# A helical minibinder against methylated-DNA--protein-cysteine methyltransferase

The starting design is a 64-residue minibinder that lays two helices against a eukaryotic methylated-DNA--protein-cysteine methyltransferase. None of these binders has been made or tested; their structures and binding effects are all predictions.

Target sequence: MATAIKVTPYQERVYKLLCQIPAGNVSTYKYLADALNSSPRAVGGALRRNPFAPEVPCHRIIATTGYIGGFMGDWEKAPSGINCDKKLELLKEEGVEFDEHGMLKDRKRVWNEFVV

Starting design: QLTEREQDERLLAFFEFNARLAQRLVDTTSDPEDRRYYQRLHRYEVQMVRVFKADMAADEAANQ

In silico complex, binder last:
Amino acid sequence: MATAIKVTPYQERVYKLLCQIPAGNVSTYKYLADALNSSPRAVGGALRRNPFAPEVPCHRIIATTGYIGGFMGDWEKAPSGINCDKKLELLKEEGVEFDEHGMLKDRKRVWNEFVV
Amino acid sequence: QLTEREQDERLLAFFEFNARLAQRLVDTTSDPEDRRYYQRLHRYEVQMVRVFKADMAADEAANQ
Repeated sequence: MATAIKVTPYQERVYKLLCQIPAGNVSTYKYLADALNSSPRAVGGALRRNPFAPEVPCHRIIATTGYIGGFMGDWEKAPSGINCDKKLELLKEEGVEFDEHGMLKDRKRVWNEFVV
Repeated sequence: QLTEREQDERLLAFFEFNARLAQRLVDTTSDPEDRRYYQRLHRYEVQMVRVFKADMAADEAANQ
């Protein structure tokens, strides 16, 4: 039994770059969009639609402010909490910590070394 | 099962939240170096929100 998961060429470009972000680091919508010569809108769509999470690590993309943000399309300024909790857990397992307000504790964890 | 429009609206709301968060960081940070950093982030977030909205409006106009 084989099920082919189809993604667009744009999604493939996004997911390739996501896979470059090391465990223990995060990047931002801004940096990823800039690397693709694209927009945060388009990037956000690809992240939301990622059928390969967490192996293709969309959880390693956070807001430019350092706010953890949503995961798998579960966005919150007052989030649902379920997907945000999973994102927090994955990042904590990778050694990336956030404070009680969802803000990245160590800005040196922000990574921007994409190779296009 | 959100529509493409609803997905955009939620993502826009998230970025609007981050623009407000950046402003709060500017307003509450006492260290001048950190404040300048947060001012740059705020400027970026505001610009990105404007571009996001313009892109959505252009898509809607193209469907006329």

On helix 1, binder E4, Q7 and D8 meet target R49, R48 and R41, while binder L11, F14, F15, F17 and L21 cover a surface that includes target Y29, G44 and Y67. Helix 2 runs from target R107, past target T64 and K30, to target P40 and R41. Each candidate mutates the binder and is compared with the working design, the best one so far.

## The arginines at either end

The first candidate combines E4R, Q7K and L25E, and it ranks far worse. Binder E4 and Q7 originally hold target R49 through a salt bridge and a hydrogen bond, while L25 grazes target M103. The mutant cannot be placed reliably. Two new positive charges facing target R48 and R49 plausibly cause repulsion, but their effect cannot be separated from that of L25E.

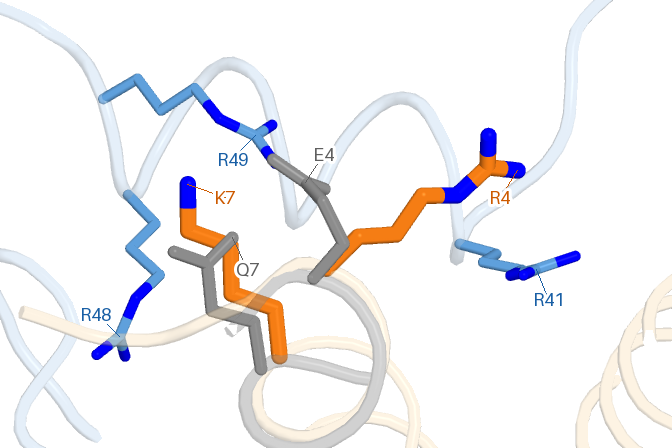
Q7K and E4R laid onto the earlier design's pose near target R41, R48 and R49, with old side chains gray, new ones orange and target residues blue. Dashes in these pictures mark polar contacts in a single prediction; the discussion ignores those that don't recur across predictions.

With Y37E, on helix 2, predicted binding is much weaker. The tyrosine lies against target R107, and its replacement leaves no dependable model of the complex. Glutamate could in principle pair with arginine, so the result suggests that the ring's broad surface matters more here than an opposite charge.

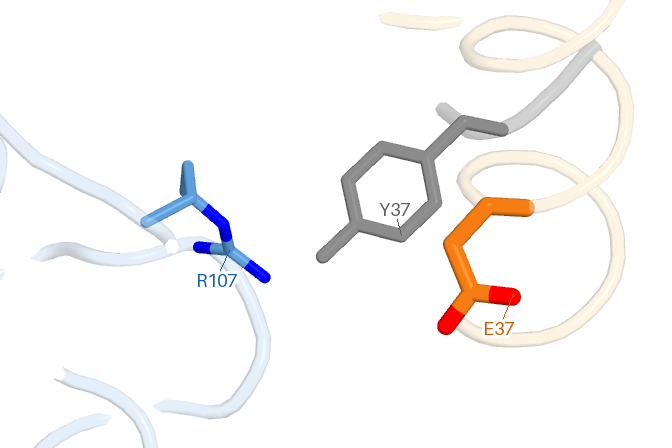
Y37E beside target R107.

F52T, farther along helix 2, ranks worse. Phenylalanine rests on target R41, whereas threonine finds no lasting contact. The binder shifts: its L11 and F14 reach target F71 but give up target G44 and Y67, respectively. A small side chain on one helix can thus change how the other sits. The starting design remains the working design.

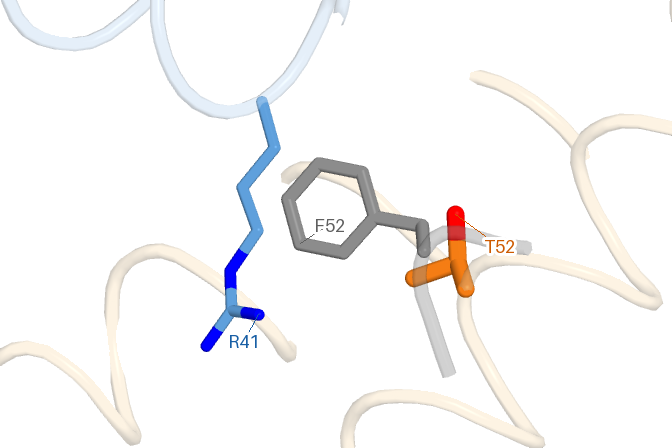
F52T next to target R41.

## Along helix 2

E45Q is predicted to diminish binding sharply. Binder E45 only brushes target T64 and T65, yet with glutamine the binder has no convincing placement. The mutation keeps the size and removes the charge, which may matter on this basic surface, although the sparse contacts do not explain so large an effect.

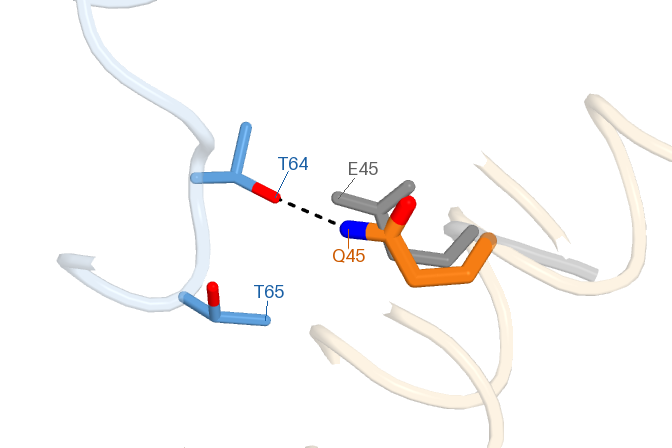
E45Q near target T64 and T65.

With Y44D, the modelled interaction gets much stronger. Both side chains lie against target K30. Elsewhere, binder E4 gains a salt bridge to target R48, and binder D8 and N18 gain packing against target R41 and A63, respectively. A compact acid probably suits the neighbouring lysine, though no salt bridge appears between them. Y44D is carried into the working design.

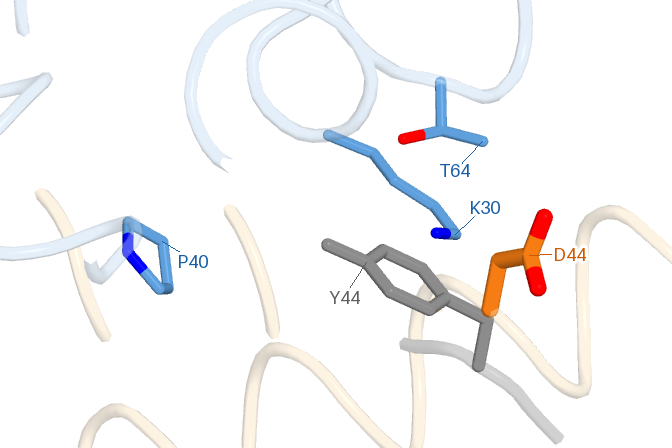
Y44D with target K30, P40 and T64.

The Y37S candidate ranks far worse. Serine does not keep the ring's contact with target R107, and the salt bridge from binder D34 to that arginine also disappears, as does the contact of binder L41 with target T65. New contacts from binder R10 to target W75 and E76 evidently do not compensate. Together with Y37E, this suggests that the aromatic ring steadies this end of the interface.

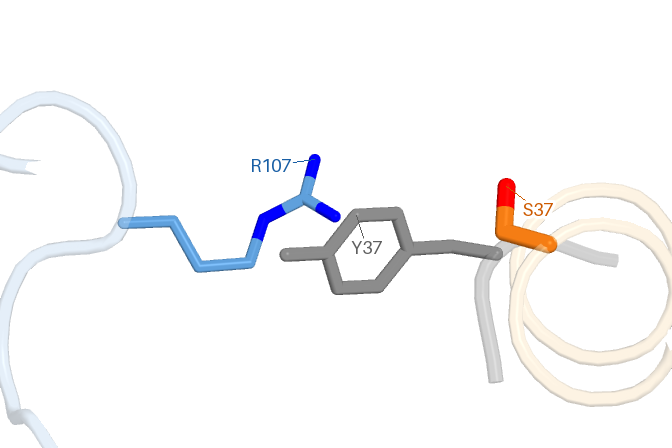
Y37S beside target R107.

## Around target P40 and R41

Predicted affinity is far lower with D55Y. Near the end of helix 2, the aspartate hydrogen-bonds to target S39 and to the backbone of target R41, and forms a salt bridge with that arginine. Tyrosine yields no trustworthy arrangement of the complex. A bulky, neutral ring presumably cannot reproduce this short-range polar network.

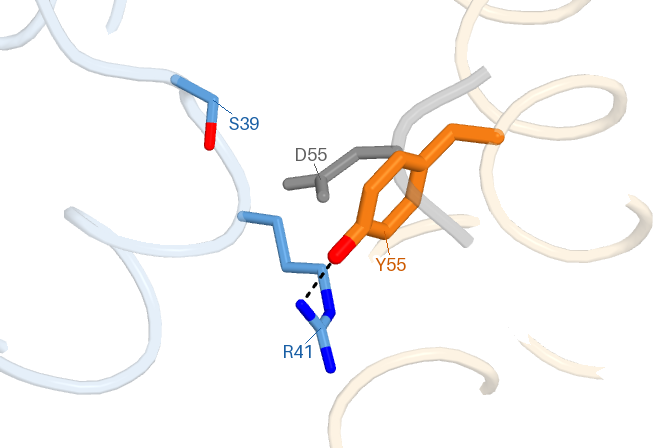
D55Y with target S39 and R41.

F52Q makes the modelled interaction much weaker. In the working design, the phenylalanine covers target P40 and R41. Glutamine still touches the arginine and even hydrogen-bonds to its backbone, but it leaves the proline, and binder D55 loses its own bond to that backbone. The new hydrogen bond seems a poor exchange for nonpolar packing.

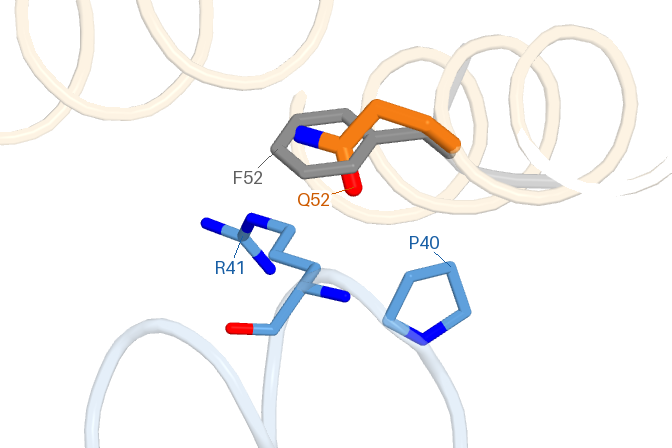
F52Q beside target P40 and R41.

F52E ranks far worse. The ring's contacts with target P40 and R41 give way to a complex too uncertain to interpret. As at binder position 37, a nearby arginine does not guarantee a place for an acid: its flat guanidinium group and aliphatic stem also make a good surface for aromatic rings.

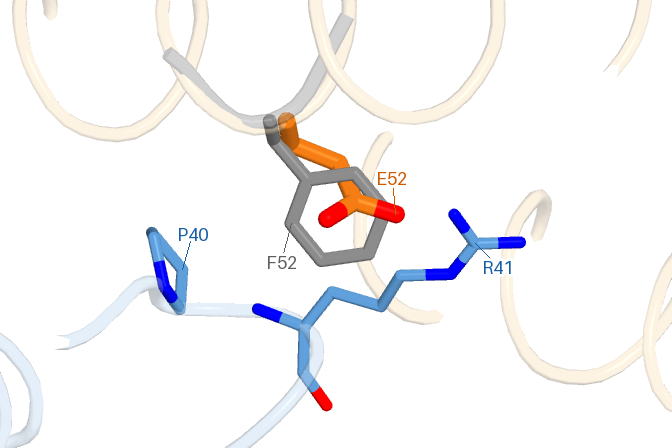
F52E beside target P40 and R41.

With M48D, in the middle of helix 2, predicted binding is much weaker. Methionine spans target Y29, K30 and P40, while aspartate reaches only the proline. Binder D55 also loses its salt bridge to target R41. The site appears to need a long nonpolar side chain, even though aspartate is favored one helical turn away at binder position 44.

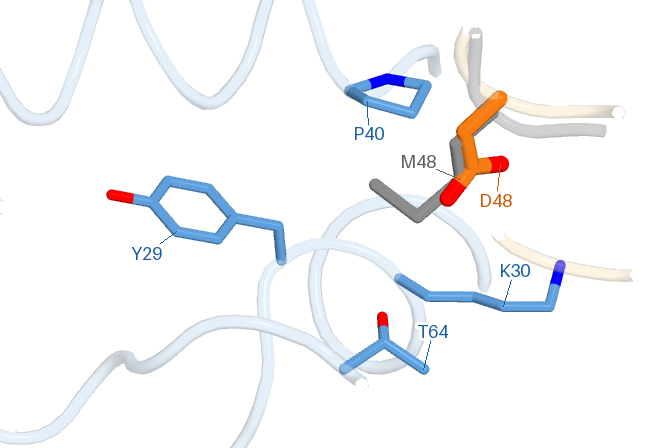
M48D among target Y29, K30, P40 and T64.

## The nonpolar face and its rim

The next candidate carries F14N, F17R and D34S, and its predicted affinity is far lower. On helix 1, F14 normally nestles among target Y29, A63, Y67 and G69, and F17 meets target Y67 and W75. On helix 2, D34 pairs with target R107. The mutant has no credible docked structure. Losing two rings probably strips away much of the nonpolar packing, but no single mutation can be blamed.

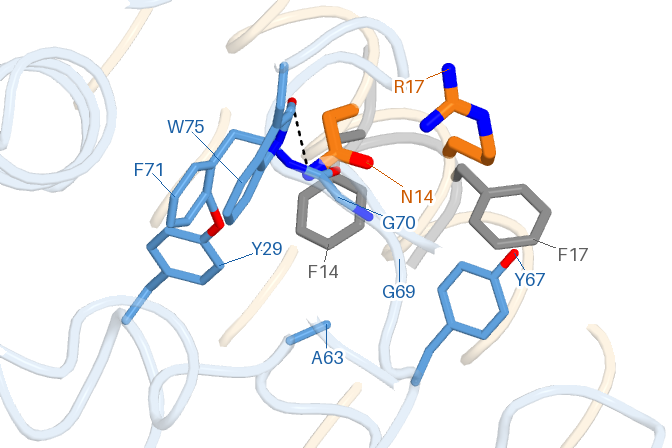
F14N and F17R facing a target surface that includes Y29, A63, Y67, G69 and W75.

Y38F leaves predicted binding essentially unchanged. This helix 2 tyrosine only skims target R107, and phenylalanine makes no persistent contact, so the hydroxyl appears to contribute little. The working design still carries Y44D alone.

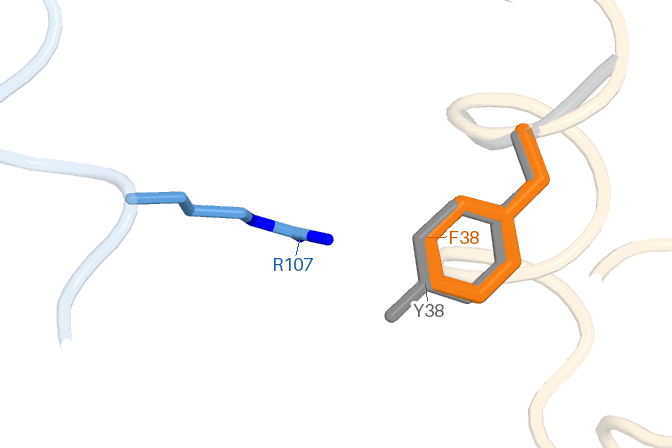
Y38F near target R107.

L11V is predicted to diminish binding greatly. From helix 1, leucine reaches target Y29 and G44; valine loses both and merely grazes target W75. Binder N18 also parts from target A63. Because glycine has no side chain, its partner must supply the reach, and valine, one carbon shorter, probably cannot.

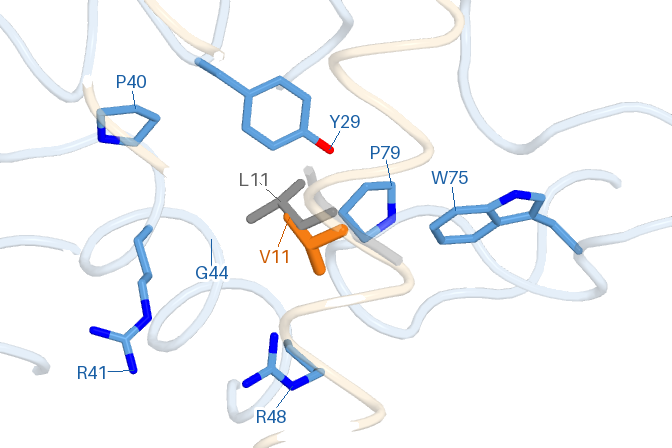
L11V with surrounding target residues, including Y29, G44 and W75.

## Near target R48 and across both helices

Q7Y, L41I and D59V arrive together, and the candidate ranks better. Binder Y7 rests on target R48 as glutamine did, and binder I41 keeps leucine's contacts with target T64 and T65. Binder V59 gives up the aspartate's salt bridge to target R41. Meanwhile, binder L21 gains contact with target T65, and binder E45 settles against target T64 and hydrogen-bonds to its backbone.

A closer fit around these threonines may outweigh the contacts lost at target R41, but the gain belongs to the group. All three mutations join Y44D in the working design.

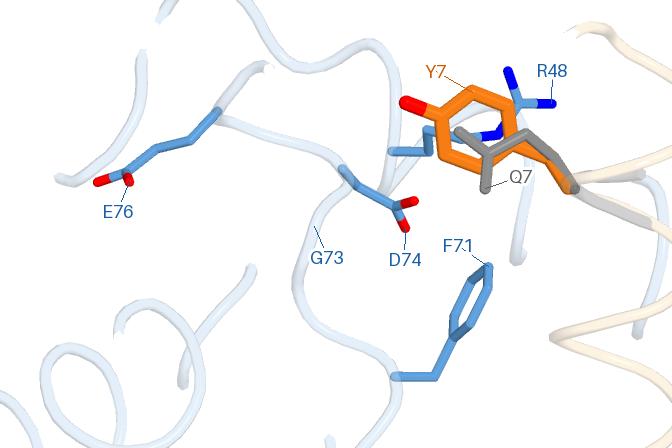
Q7Y with target R48, F71, G73, D74 and E76.

L25M ranks about the same and is not kept. On helix 1, leucine has only a glancing contact with target M103, and methionine holds none consistently, which suggests a peripheral position. Binder Y7 picks up packing and a backbone hydrogen bond at target P79, without evident benefit.

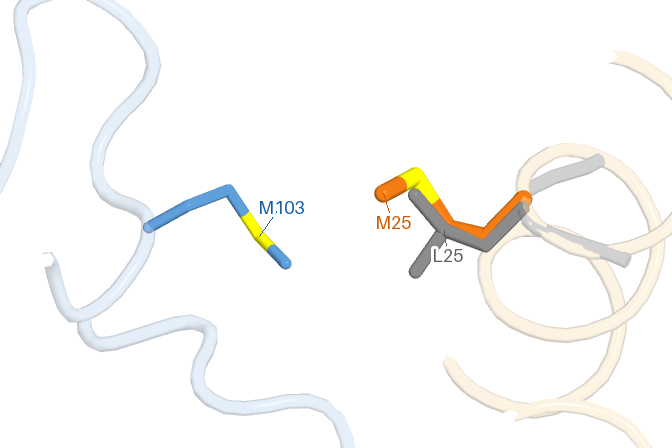
L25M near target M103.

With Y7Q, P32R and F52T, the modelled interaction gets weaker. Binder position 7 stays against target R48, and neither proline nor arginine at binder position 32 engages the target steadily. Threonine 52, however, hardly reaches target P40, where phenylalanine covers both target P40 and R41, and binder L11 leaves target G44. F52T is the likeliest cause, since it also ranks worse on its own in the starting design.

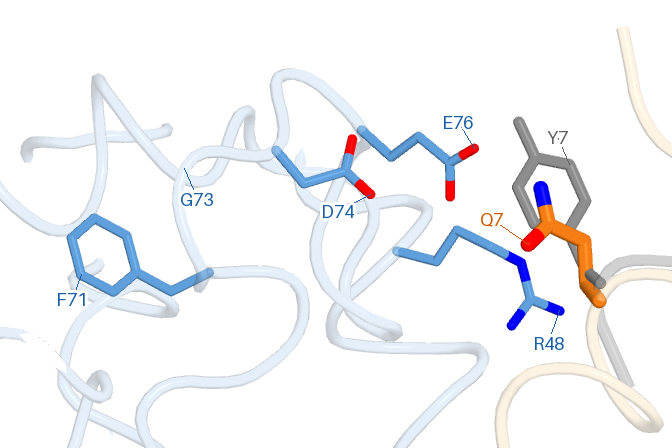
Y7Q with target R48, F71, G73, D74 and E76.

Combining Y7Q, Y38N and Q39E leaves predicted affinity about level. Glutamine again takes over the contact with target R48, while binder N38 and E39, on helix 2, have no stable partners on the target. Unless the effects cancel, tyrosine at binder position 7 is dispensable, which cautions against crediting it with the earlier gain. The working design stays as it is.

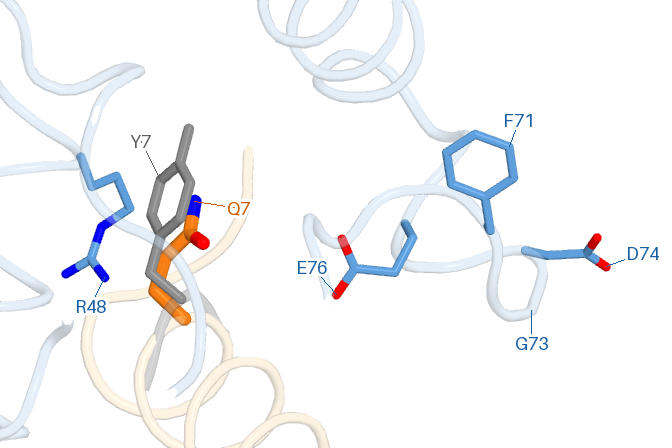
Y7Q near target R48 and the stretch from target F71 to E76.

A candidate with D44E, F52W and V59D ranks far worse. Locally, little looks amiss: binder E44 still touches target K30, binder W52 covers target P40 and R41, and binder D59 regains its salt bridge to that arginine. Yet binder E45 loses its packing and backbone hydrogen bond at target T64, and binder M48 leaves target Y29. The larger side chains at binder positions 44 and 52 may nudge helix 2 out of place, though neither is examined alone.

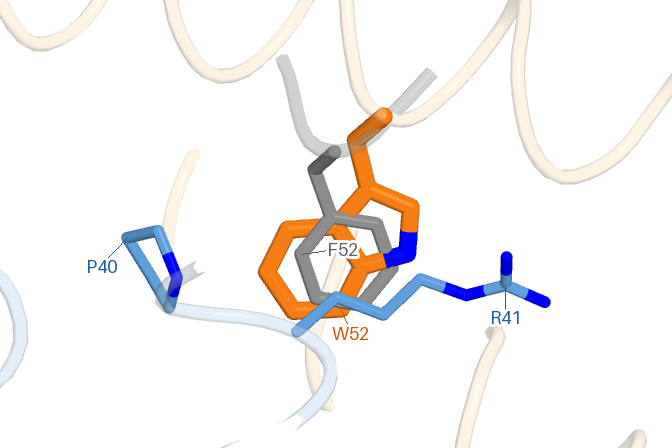
F52W beside target P40 and R41.

Y38N by itself makes no appreciable difference to predicted binding and is not adopted. Asparagine drops the tyrosine's faint contact with target R107. Since phenylalanine and asparagine are both tolerated, binder position 38 probably carries little of the interface.

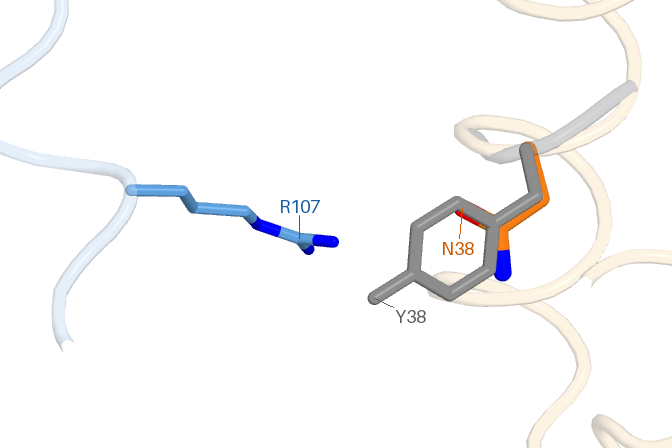
Y38N near target R107.

## The interface as a whole

The best design overall carries Q7Y, L41I, Y44D and D59V. It ranks far better than the starting design, and its interface is predicted with confidence.

Final design: QLTEREYDERLLAFFEFNARLAQRLVDTTSDPEDRRYYQRIHRDEVQMVRVFKADMAAVEAANQ

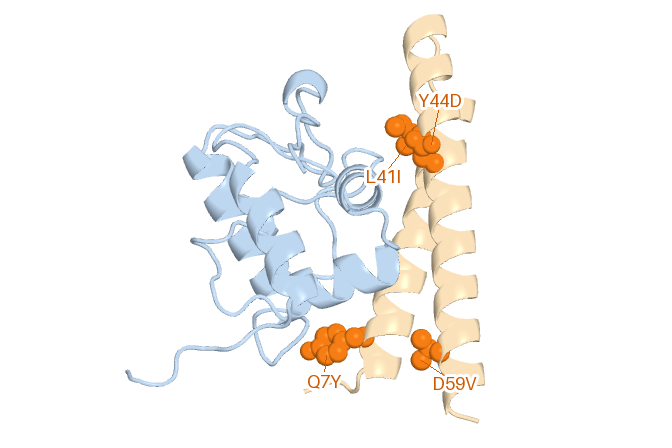
The final complex, with the target pale blue, the binder pale orange and the side chains changed by Q7Y, L41I, Y44D and D59V as orange spheres.

The predictions favor nonpolar side chains of well-matched size: binder L11 reaching target G44, binder M48 spanning target Y29, K30 and P40, and binder F52 covering target P40 and R41. At the other end, they favor the ring of binder Y37 against target R107. Binder F14 and F17 appear to serve similarly around target Y67, though that evidence comes from a combined change.

Around this packing, the predictions favor acids at particular sites: binder D44 beside target K30, binder E45 at target T64, and binder D55 at target S39 and R41. Binder E4, D8 and D34 keep salt bridges to target arginines, whereas the one from binder position 59 is absent in the best design. Binder positions 25 and 38 tolerate the single substitutions tried, and position 7 accepts glutamine or tyrosine.

The changes to avoid, by these predictions, are shortening binder L11, making M48 acidic, trading the Y37 or F52 ring for a smaller polar or acidic side chain, and replacing the acids at 45 and 55 with neutral residues. Positive charges facing target R48 and R49 are probably best avoided as well.